The target was a DUF861 domain-containing protein from Alphaproteobacteria.

Target sequence: MTETRLDYERDGTTYVGEWAADVGAWRVHYDEWEFCHVLEGVCELTPDGGAPQRYTAGDSFVIEPGFSGVWRVVEPMRKRFVVRIG

Starting antibody Fv, numbered sequentially along each chain: VH: QVQLPESGPRLVKPSETLSLTCSVSGESLNIPNNIATWIRQHPGKGLEWIGNIYNSGRTNYSPSLKTRLTISIDTSKNQFYLRLNSATAADTAVYYCARTVKRPSEKHNGFDYDDVWGQGTTVTVSS VL: DIVMTQSPLSLPVTPGEPASISCRSSQSLSRPHLADKLDWYLQKPGQSPQLLIYLASFRASGVPDRFSGSGSGTYFTLKISRVEAEDVGVYYCMQSSRPPPTFGQGTKVEIK

In silico complex, binder last:
Amino acid sequence: MTETRLDYERDGTTYVGEWAADVGAWRVHYDEWEFCHVLEGVCELTPDGGAPQRYTAGDSFVIEPGFSGVWRVVEPMRKRFVVRIG
Amino acid sequence: QVQLPESGPRLVKPSETLSLTCSVSGESLNIPNNIATWIRQHPGKGLEWIGNIYNSGRTNYSPSLKTRLTISIDTSKNQFYLRLNSATAADTAVYYCARTVKRPSEKHNGFDYDDVWGQGTTVTVSS
Amino acid sequence: DIVMTQSPLSLPVTPGEPASISCRSSQSLSRPHLADKLDWYLQKPGQSPQLLIYLASFRASGVPDRFSGSGSGTYFTLKISRVEAEDVGVYYCMQSSRPPPTFGQGTKVEIK
């Protein structure tokens, strides 16, 4: 279960909002660039062939284009994000 | 009612510039979530996206046309424009303008689309 | 550029029967946090295109509920539960998840 609130979009290539998710895990692949700032909860991102990277409330991180791996929500979470395409 | 008549010369000689105007009535282009788009349709073929322009002046162009293409907007006249330099017979098509306004949705995460197209104008590139 | 491939390209129908059109993308249209930007348009004879479905599954204003869209990633479907005579024309899918936006080649729906 996920929910997105979109606060801003410009030129079809940049969007800004909030995202919330319940506990779960799924594979992701990013052609996009994304900045994340965790508001509550806990997540782990595991790059293919790499170790889990854990983030909790107050943490910020960037997902670079080309990332492939697993997005795991460990505790129900909410984040602010900026995504850029291209 | 929002209407988007396209206007400009219907016959263009090879190597000349194809120029079209989209005149918008019934609603202002001067709103921040407005997207103005040009699309064309070659004879007997499907639709081809050409490019768009935002109220800010930022443009996106089809890569195949980018080197010859200029899209511009004049919000004070409520118009946007297409210029395609160095026309060839391959540019013969019906040209449509379209306008999309994105509004935050009350029914789902994201935006509702308010999409309106012009009636289209045929441009022939021939001697 | 993402290639959008529609099937079938020609679809003769009998009024009152269901119809289905598929659209397949050469790359995934998935994007972080938002629905796939896959839209469906109808171009009726002699008219400009009109938006039917946006974000894969949402009907545009004024579009009858006999039209429905579904799918995600690389495979999308437009369904008409009971075709009416006014539904004839050429149907296009278009993706705008990845620049540049690209259309499918079209599906001509006509009364047989």

All structures and binding outcomes here were predicted, and none was checked by experiment.

The first candidate, light S97->V with light R98->D, was predicted to bind far more weakly than the starting design. In CDR-L3, S97 had grazed target I85, while R98 had formed salt bridges with target D31 and E32. The variant could not be placed reliably. Putting a carboxylate beside that acidic loop was a plausible cause, though the mutations were not separated.

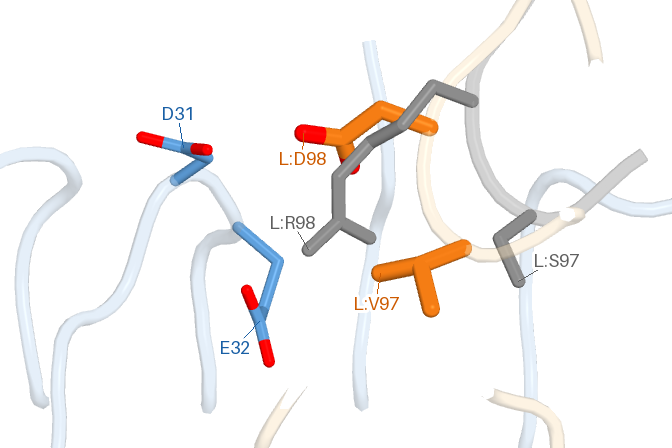
Light R98->D and S97->V with target D31 and E32, showing old side chains in gray, new ones in orange and target residues in blue. Here and below, any dashes link polar atoms that lie close in one sampled model; a bond that most other predictions lack is treated as absent in the text.

Heavy G110->A with light S97->N was likely very detrimental to binding. G110, in CDR-H3, had only brushed target L6, as S97 had I85. No dependable binding mode emerged, and such marginal contacts did not explain why.

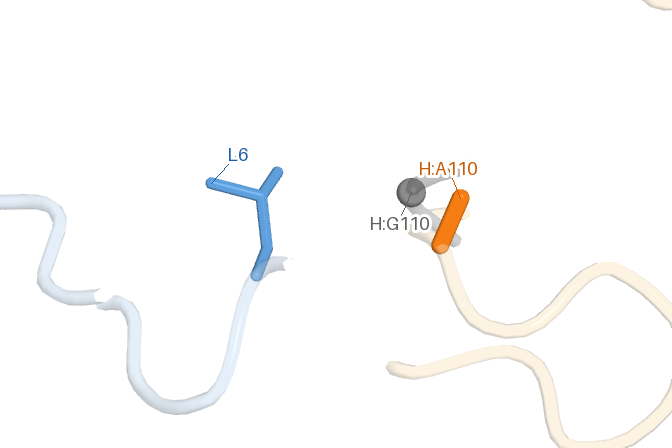
Heavy G110->A beside target L6.

Versus the starting design, heavy S56->I with light H33->R was probably much the weaker binder. S56, in CDR-H2, had skimmed target R10. H33, in CDR-L1, had nestled against target T4, W19, E34 and F81, hydrogen bonding to W19, E34 and K79 and, through its backbone, to T4. The variant's placement was uncertain; arginine may have been too long for that pocket and poorly suited to sit beside K79.

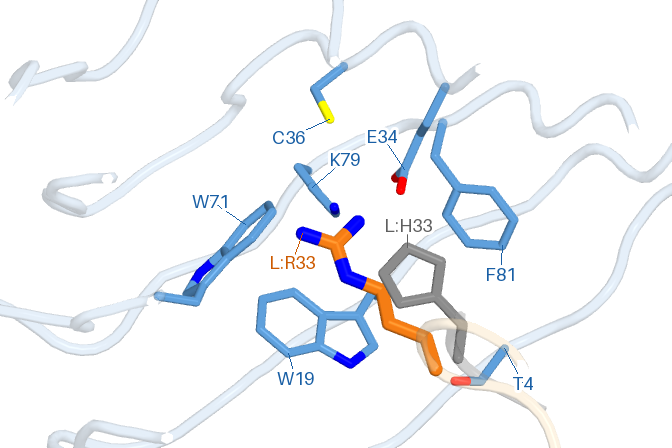
Light H33->R overlaid on the earlier pose, with target residues including T4, W19, E34, K79 and F81.

Introducing heavy R58->H and light H33->Y lowered predicted binding sharply, again without a trustworthy pose. Histidine lacked the reach and dependable charge behind R58's salt bridge from CDR-H2 to target D11, and tyrosine may have crowded the H33 pocket. Either could have been responsible.

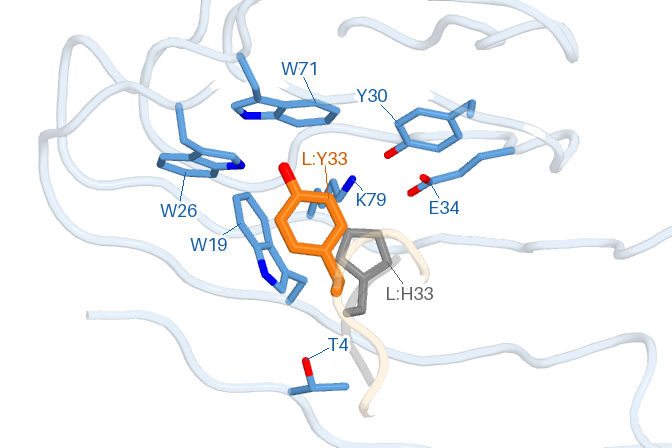
Light H33->Y overlaid on the earlier pose, with target residues including T4, W19, E34 and K79.

The binder bearing light R98->L alone was expected to hold the target less well than the starting design. The salt bridges to target D31 and E32 disappeared, and the antibody shifted so that leucine lay against target R27 and V28. This suggested that positive charge at the acidic loop helped set the original orientation.

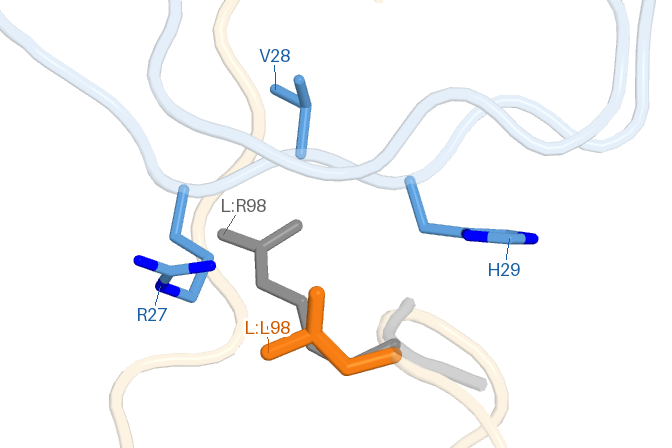
Light R98->L with target R27, V28 and H29, the old binder overlaid on the new pose.

The heavy T59->I, light P99->V variant was a stronger predicted binder and became the working design. T59, in CDR-H2, had made no stable contact, P99, in CDR-L3, had only grazed target I85, and neither replacement engaged the target steadily. Elsewhere, heavy S56 gained a hydrogen bond to target D11 and heavy R58 settled against T13. The salt bridges from heavy R58 to D11 and light K37 to E9 were lost, as was light P32's contact with V83. Any benefit was presumably indirect, since this exchange did not clearly explain it.

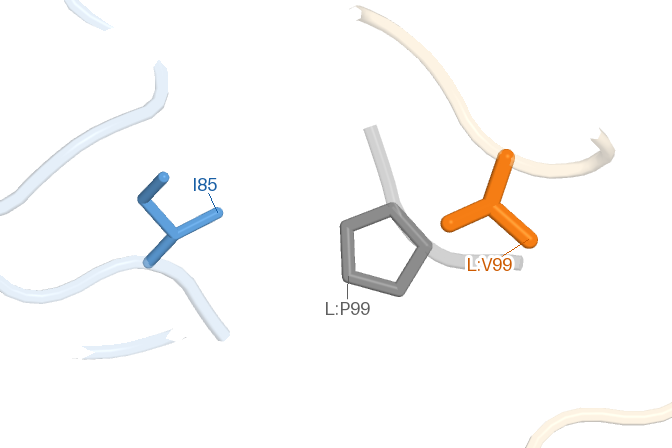
Light P99->V near target I85.

Heavy G110->D with heavy F111->L was likely neutral for binding and was not kept. Aspartate brushed target L6 as glycine had. Leucine preserved phenylalanine's contacts with target L6 and E9 but not Y8, while light P32 regained V83. A smaller hydrophobic residue seemed adequate at 111, and position 110 apparently had room for a side chain.

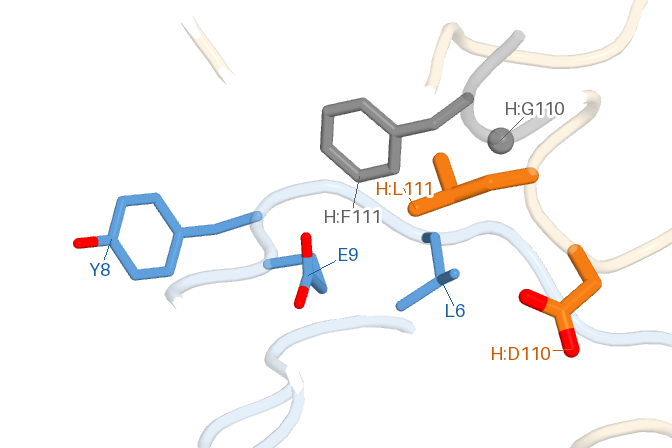
Heavy F111->L and G110->D with target L6, Y8 and E9.

Against the working design, heavy S56->W with heavy N109->G was probably a far weaker binder, with no reliable placement. Tryptophan replaced the small hydroxyl that bonded to target D11, and glycine removed a CDR-H3 side chain at target R5. Added bulk or a looser loop could each have hurt.

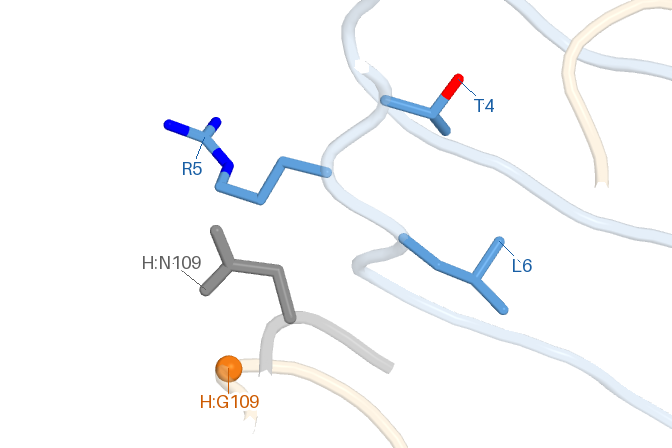
Heavy N109->G overlaid on the earlier pose, with target T4, R5 and L6.

Introducing light R31->P cut predicted binding severely and left the pose unresolved. R31 had made only glancing contact with target Y15 and E32. Proline may have distorted CDR-L1 just ahead of the residues entering the pocket, besides removing a positive charge near the acidic loop.

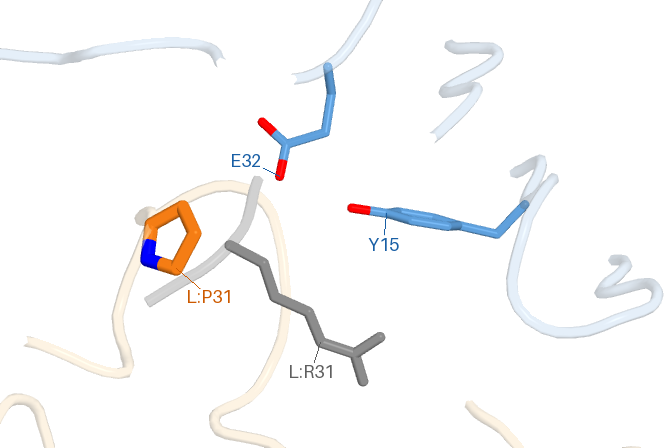
Light R31->P overlaid on the earlier pose, with target Y15 and E32.

The candidate bearing heavy R58->Y was predicted to bind about as well as the working design, which stayed unchanged. Arginine had rested against target D11 and T13, whereas tyrosine merely skimmed T13. With its salt bridge already gone, R58 seemed to contribute little.

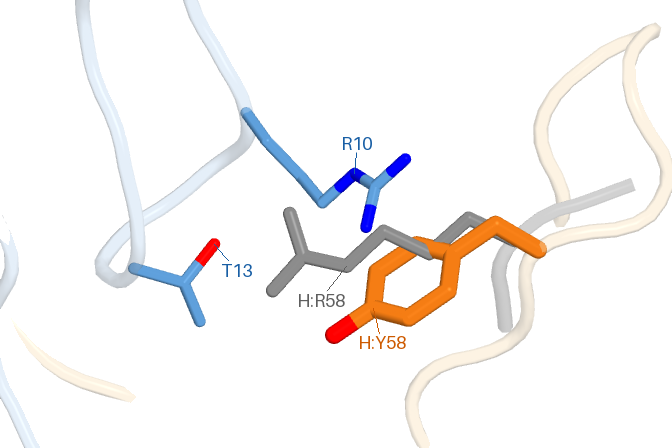
Heavy R58->Y with target R10 and T13, the old binder overlaid on the new pose.

The heavy G110->F, light H33->T variant was modelled as a stronger binder and became the working design. Phenylalanine lay against target T4 and L6, where glycine had scarcely reached L6. Threonine retained the backbone hydrogen bond to T4, the hydrogen bonds to E34 and K79, and the packing against W19 and F81. Nearby, light R31 gained a salt bridge to target E32, light P32 traded E32 for V28, and light L34 reached F81. Heavy F111 lost L6, and heavy Y54 lost its hydrogen bond to the D11 backbone. A compact polar residue in the pocket and extra hydrophobic cover on the strand both made sense, but neither was tested alone.

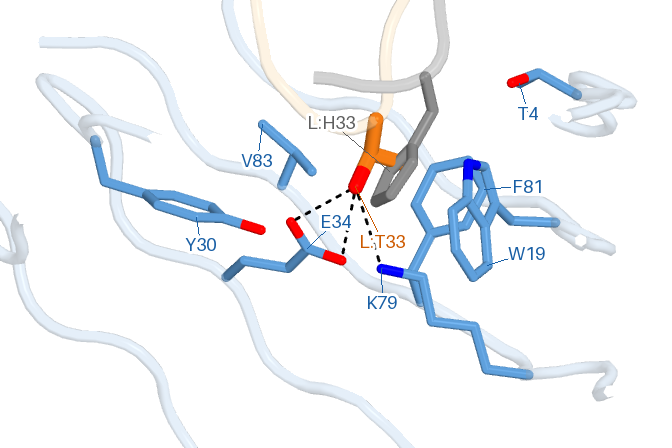
Light H33->T with target residues including T4, W19, E34, K79 and F81.

Heavy Y54->L was likely highly detrimental to binding. The CDR-H2 tyrosine had leaned on target D11, and with leucine no convincing complex formed. Hydrophobicity alone seemed insufficient, suggesting that this turn needed the flat ring, its hydroxyl or both.

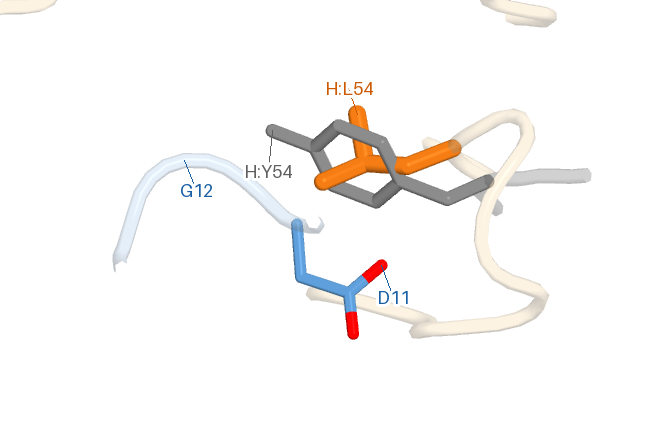
Heavy Y54->L overlaid on the earlier pose, with target D11 and G12.

Versus the working design, light L34->F was probably much the weaker binder. Leucine had fitted among target Y15, F81 and V83, while the variant could not be positioned with confidence. A larger, rigid ring may have overfilled this hydrophobic patch.

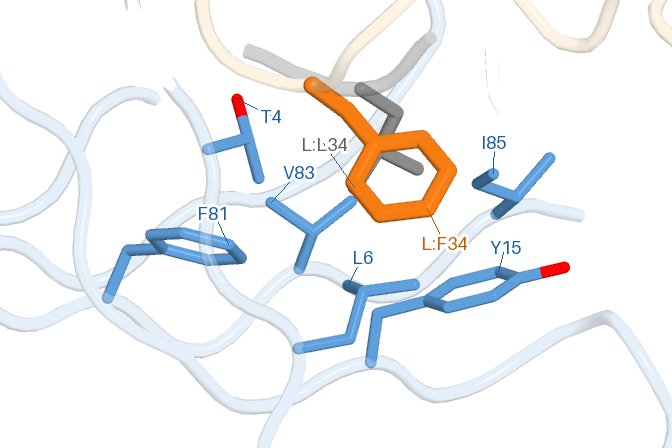
Light L34->F with target residues including Y15, F81 and V83.

Introducing heavy Y54->N and heavy S56->I greatly reduced predicted binding and gave no settled pose. Both residues had engaged target D11, tyrosine by packing and serine by a hydrogen bond. Losing the tyrosine had been damaging by itself, so isoleucine's share remained unclear.

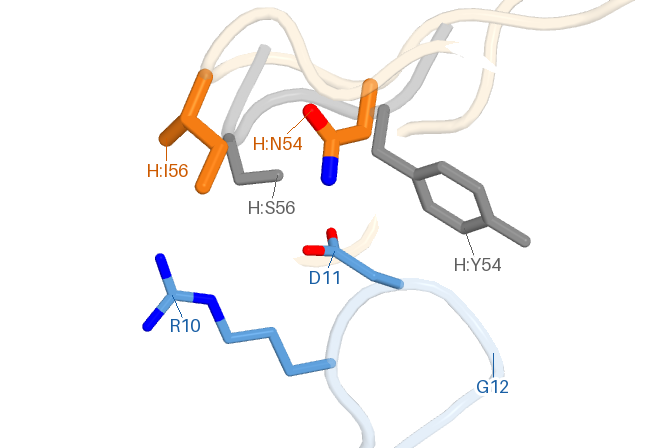
Heavy Y54->N and S56->I overlaid on the earlier pose, with target R10, D11 and G12.

The binder bearing heavy P104->K was predicted to grip the target far better and became the working design. The CDR-H3 proline had made no lasting contact, and lysine only just reached target D7, while heavy Y54 recovered its hydrogen bond to the D11 backbone. These changes seemed small for so large a gain. Attraction to the acidic strand, or release of proline's backbone constraint, may have contributed.

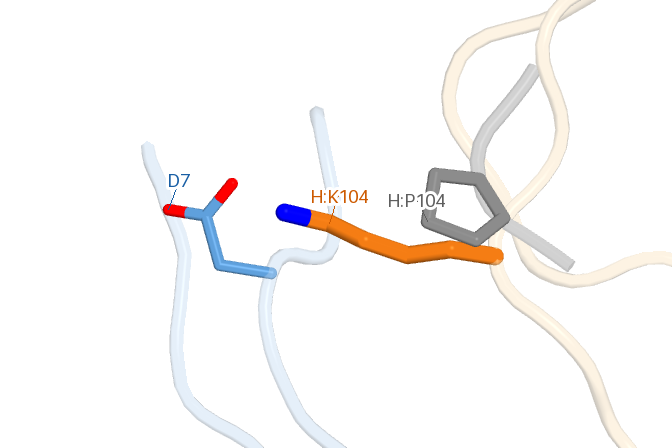
Heavy P104->K near target D7.

The heavy P32->E, heavy D114->E variant was a weaker predicted binder than the working design. Neither position, in CDR-H1 and CDR-H3 respectively, touched the target consistently before or after, and light K37 even regained its salt bridge to target E9. The contacts did not explain the decline, though extra negative charge or altered loop shape might have.

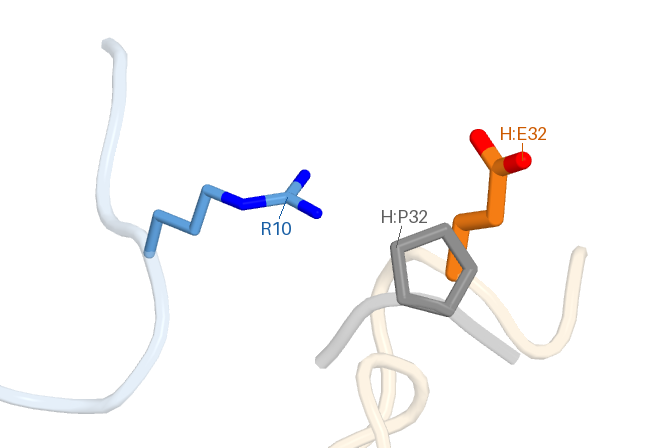
Heavy P32->E with target R10.

Heavy Y54->T with light P32->K was likely very harmful to binding. The antibody took a different pose, in which threonine just brushed target E9 in place of tyrosine's hold on D11. Proline had sat against target V28 and Y30; lysine instead lay against H29, hydrogen bonded to it and formed a salt bridge with D31. These new polar contacts apparently could not make up for the lost arrangement.

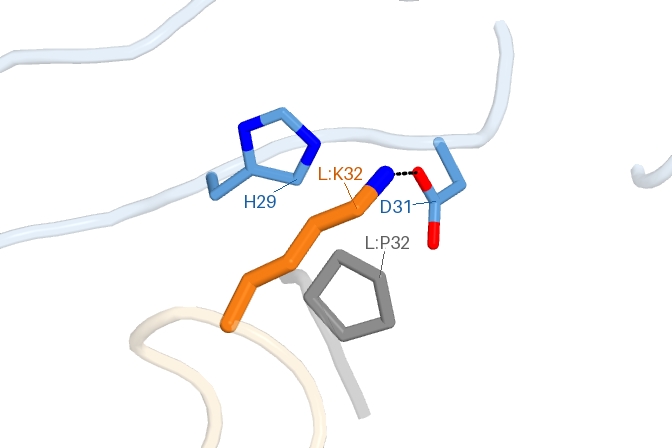
Light P32->K with target H29 and D31, the old binder overlaid on the new pose.

The best design carried heavy T59->I, P104->K and G110->F with light H33->T and P99->V. It had a confidently modelled interface and was predicted to bind far better than the start.

Its sequence was: VH: QVQLPESGPRLVKPSETLSLTCSVSGESLNIPNNIATWIRQHPGKGLEWIGNIYNSGRINYSPSLKTRLTISIDTSKNQFYLRLNSATAADTAVYYCARTVKRKSEKHNFFDYDDVWGQGTTVTVSS VL: DIVMTQSPLSLPVTPGEPASISCRSSQSLSRPTLADKLDWYLQKPGQSPQLLIYLASFRASGVPDRFSGSGSGTYFTLKISRVEAEDVGVYYCMQSSRVPPTFGQGTKVEIK

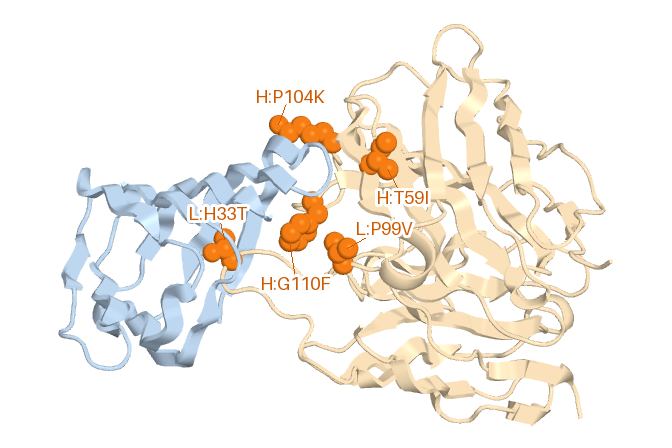
The whole final complex, with the target pale blue, the binder pale orange and side chains differing from the start as orange spheres.

The predictions favored a CDR-L1 closely fitted to the target's sheet: light P32 against V28 and Y30, a compact polar residue at light 33 bonding to E34 and K79, and leucine at light 34 among Y15, F81 and V83, with light K37 also bonding to Y15. They favored positive charge at the target's D31 and E32 loop, supplied initially by light R98 and ultimately by light R31.

On the heavy chain, they favored hydrophobic residues at 110 and 111 over the target strand from T4 to Y8, N109 pairing backbone to backbone with L6, and lysines at 102 and 104 near E9 and D7. The D11 turn was best served by heavy Y54 and the small hydroxyl of S56, while heavy 58 was more forgiving.

The clearest things to avoid were replacing heavy Y54, enlarging light L34, putting proline at light 31 and leaving the acidic loop without a positive partner. Bulky residues at light 33 or heavy 56 and changes at light 97 also looked unfavorable, but were seen only alongside other mutations.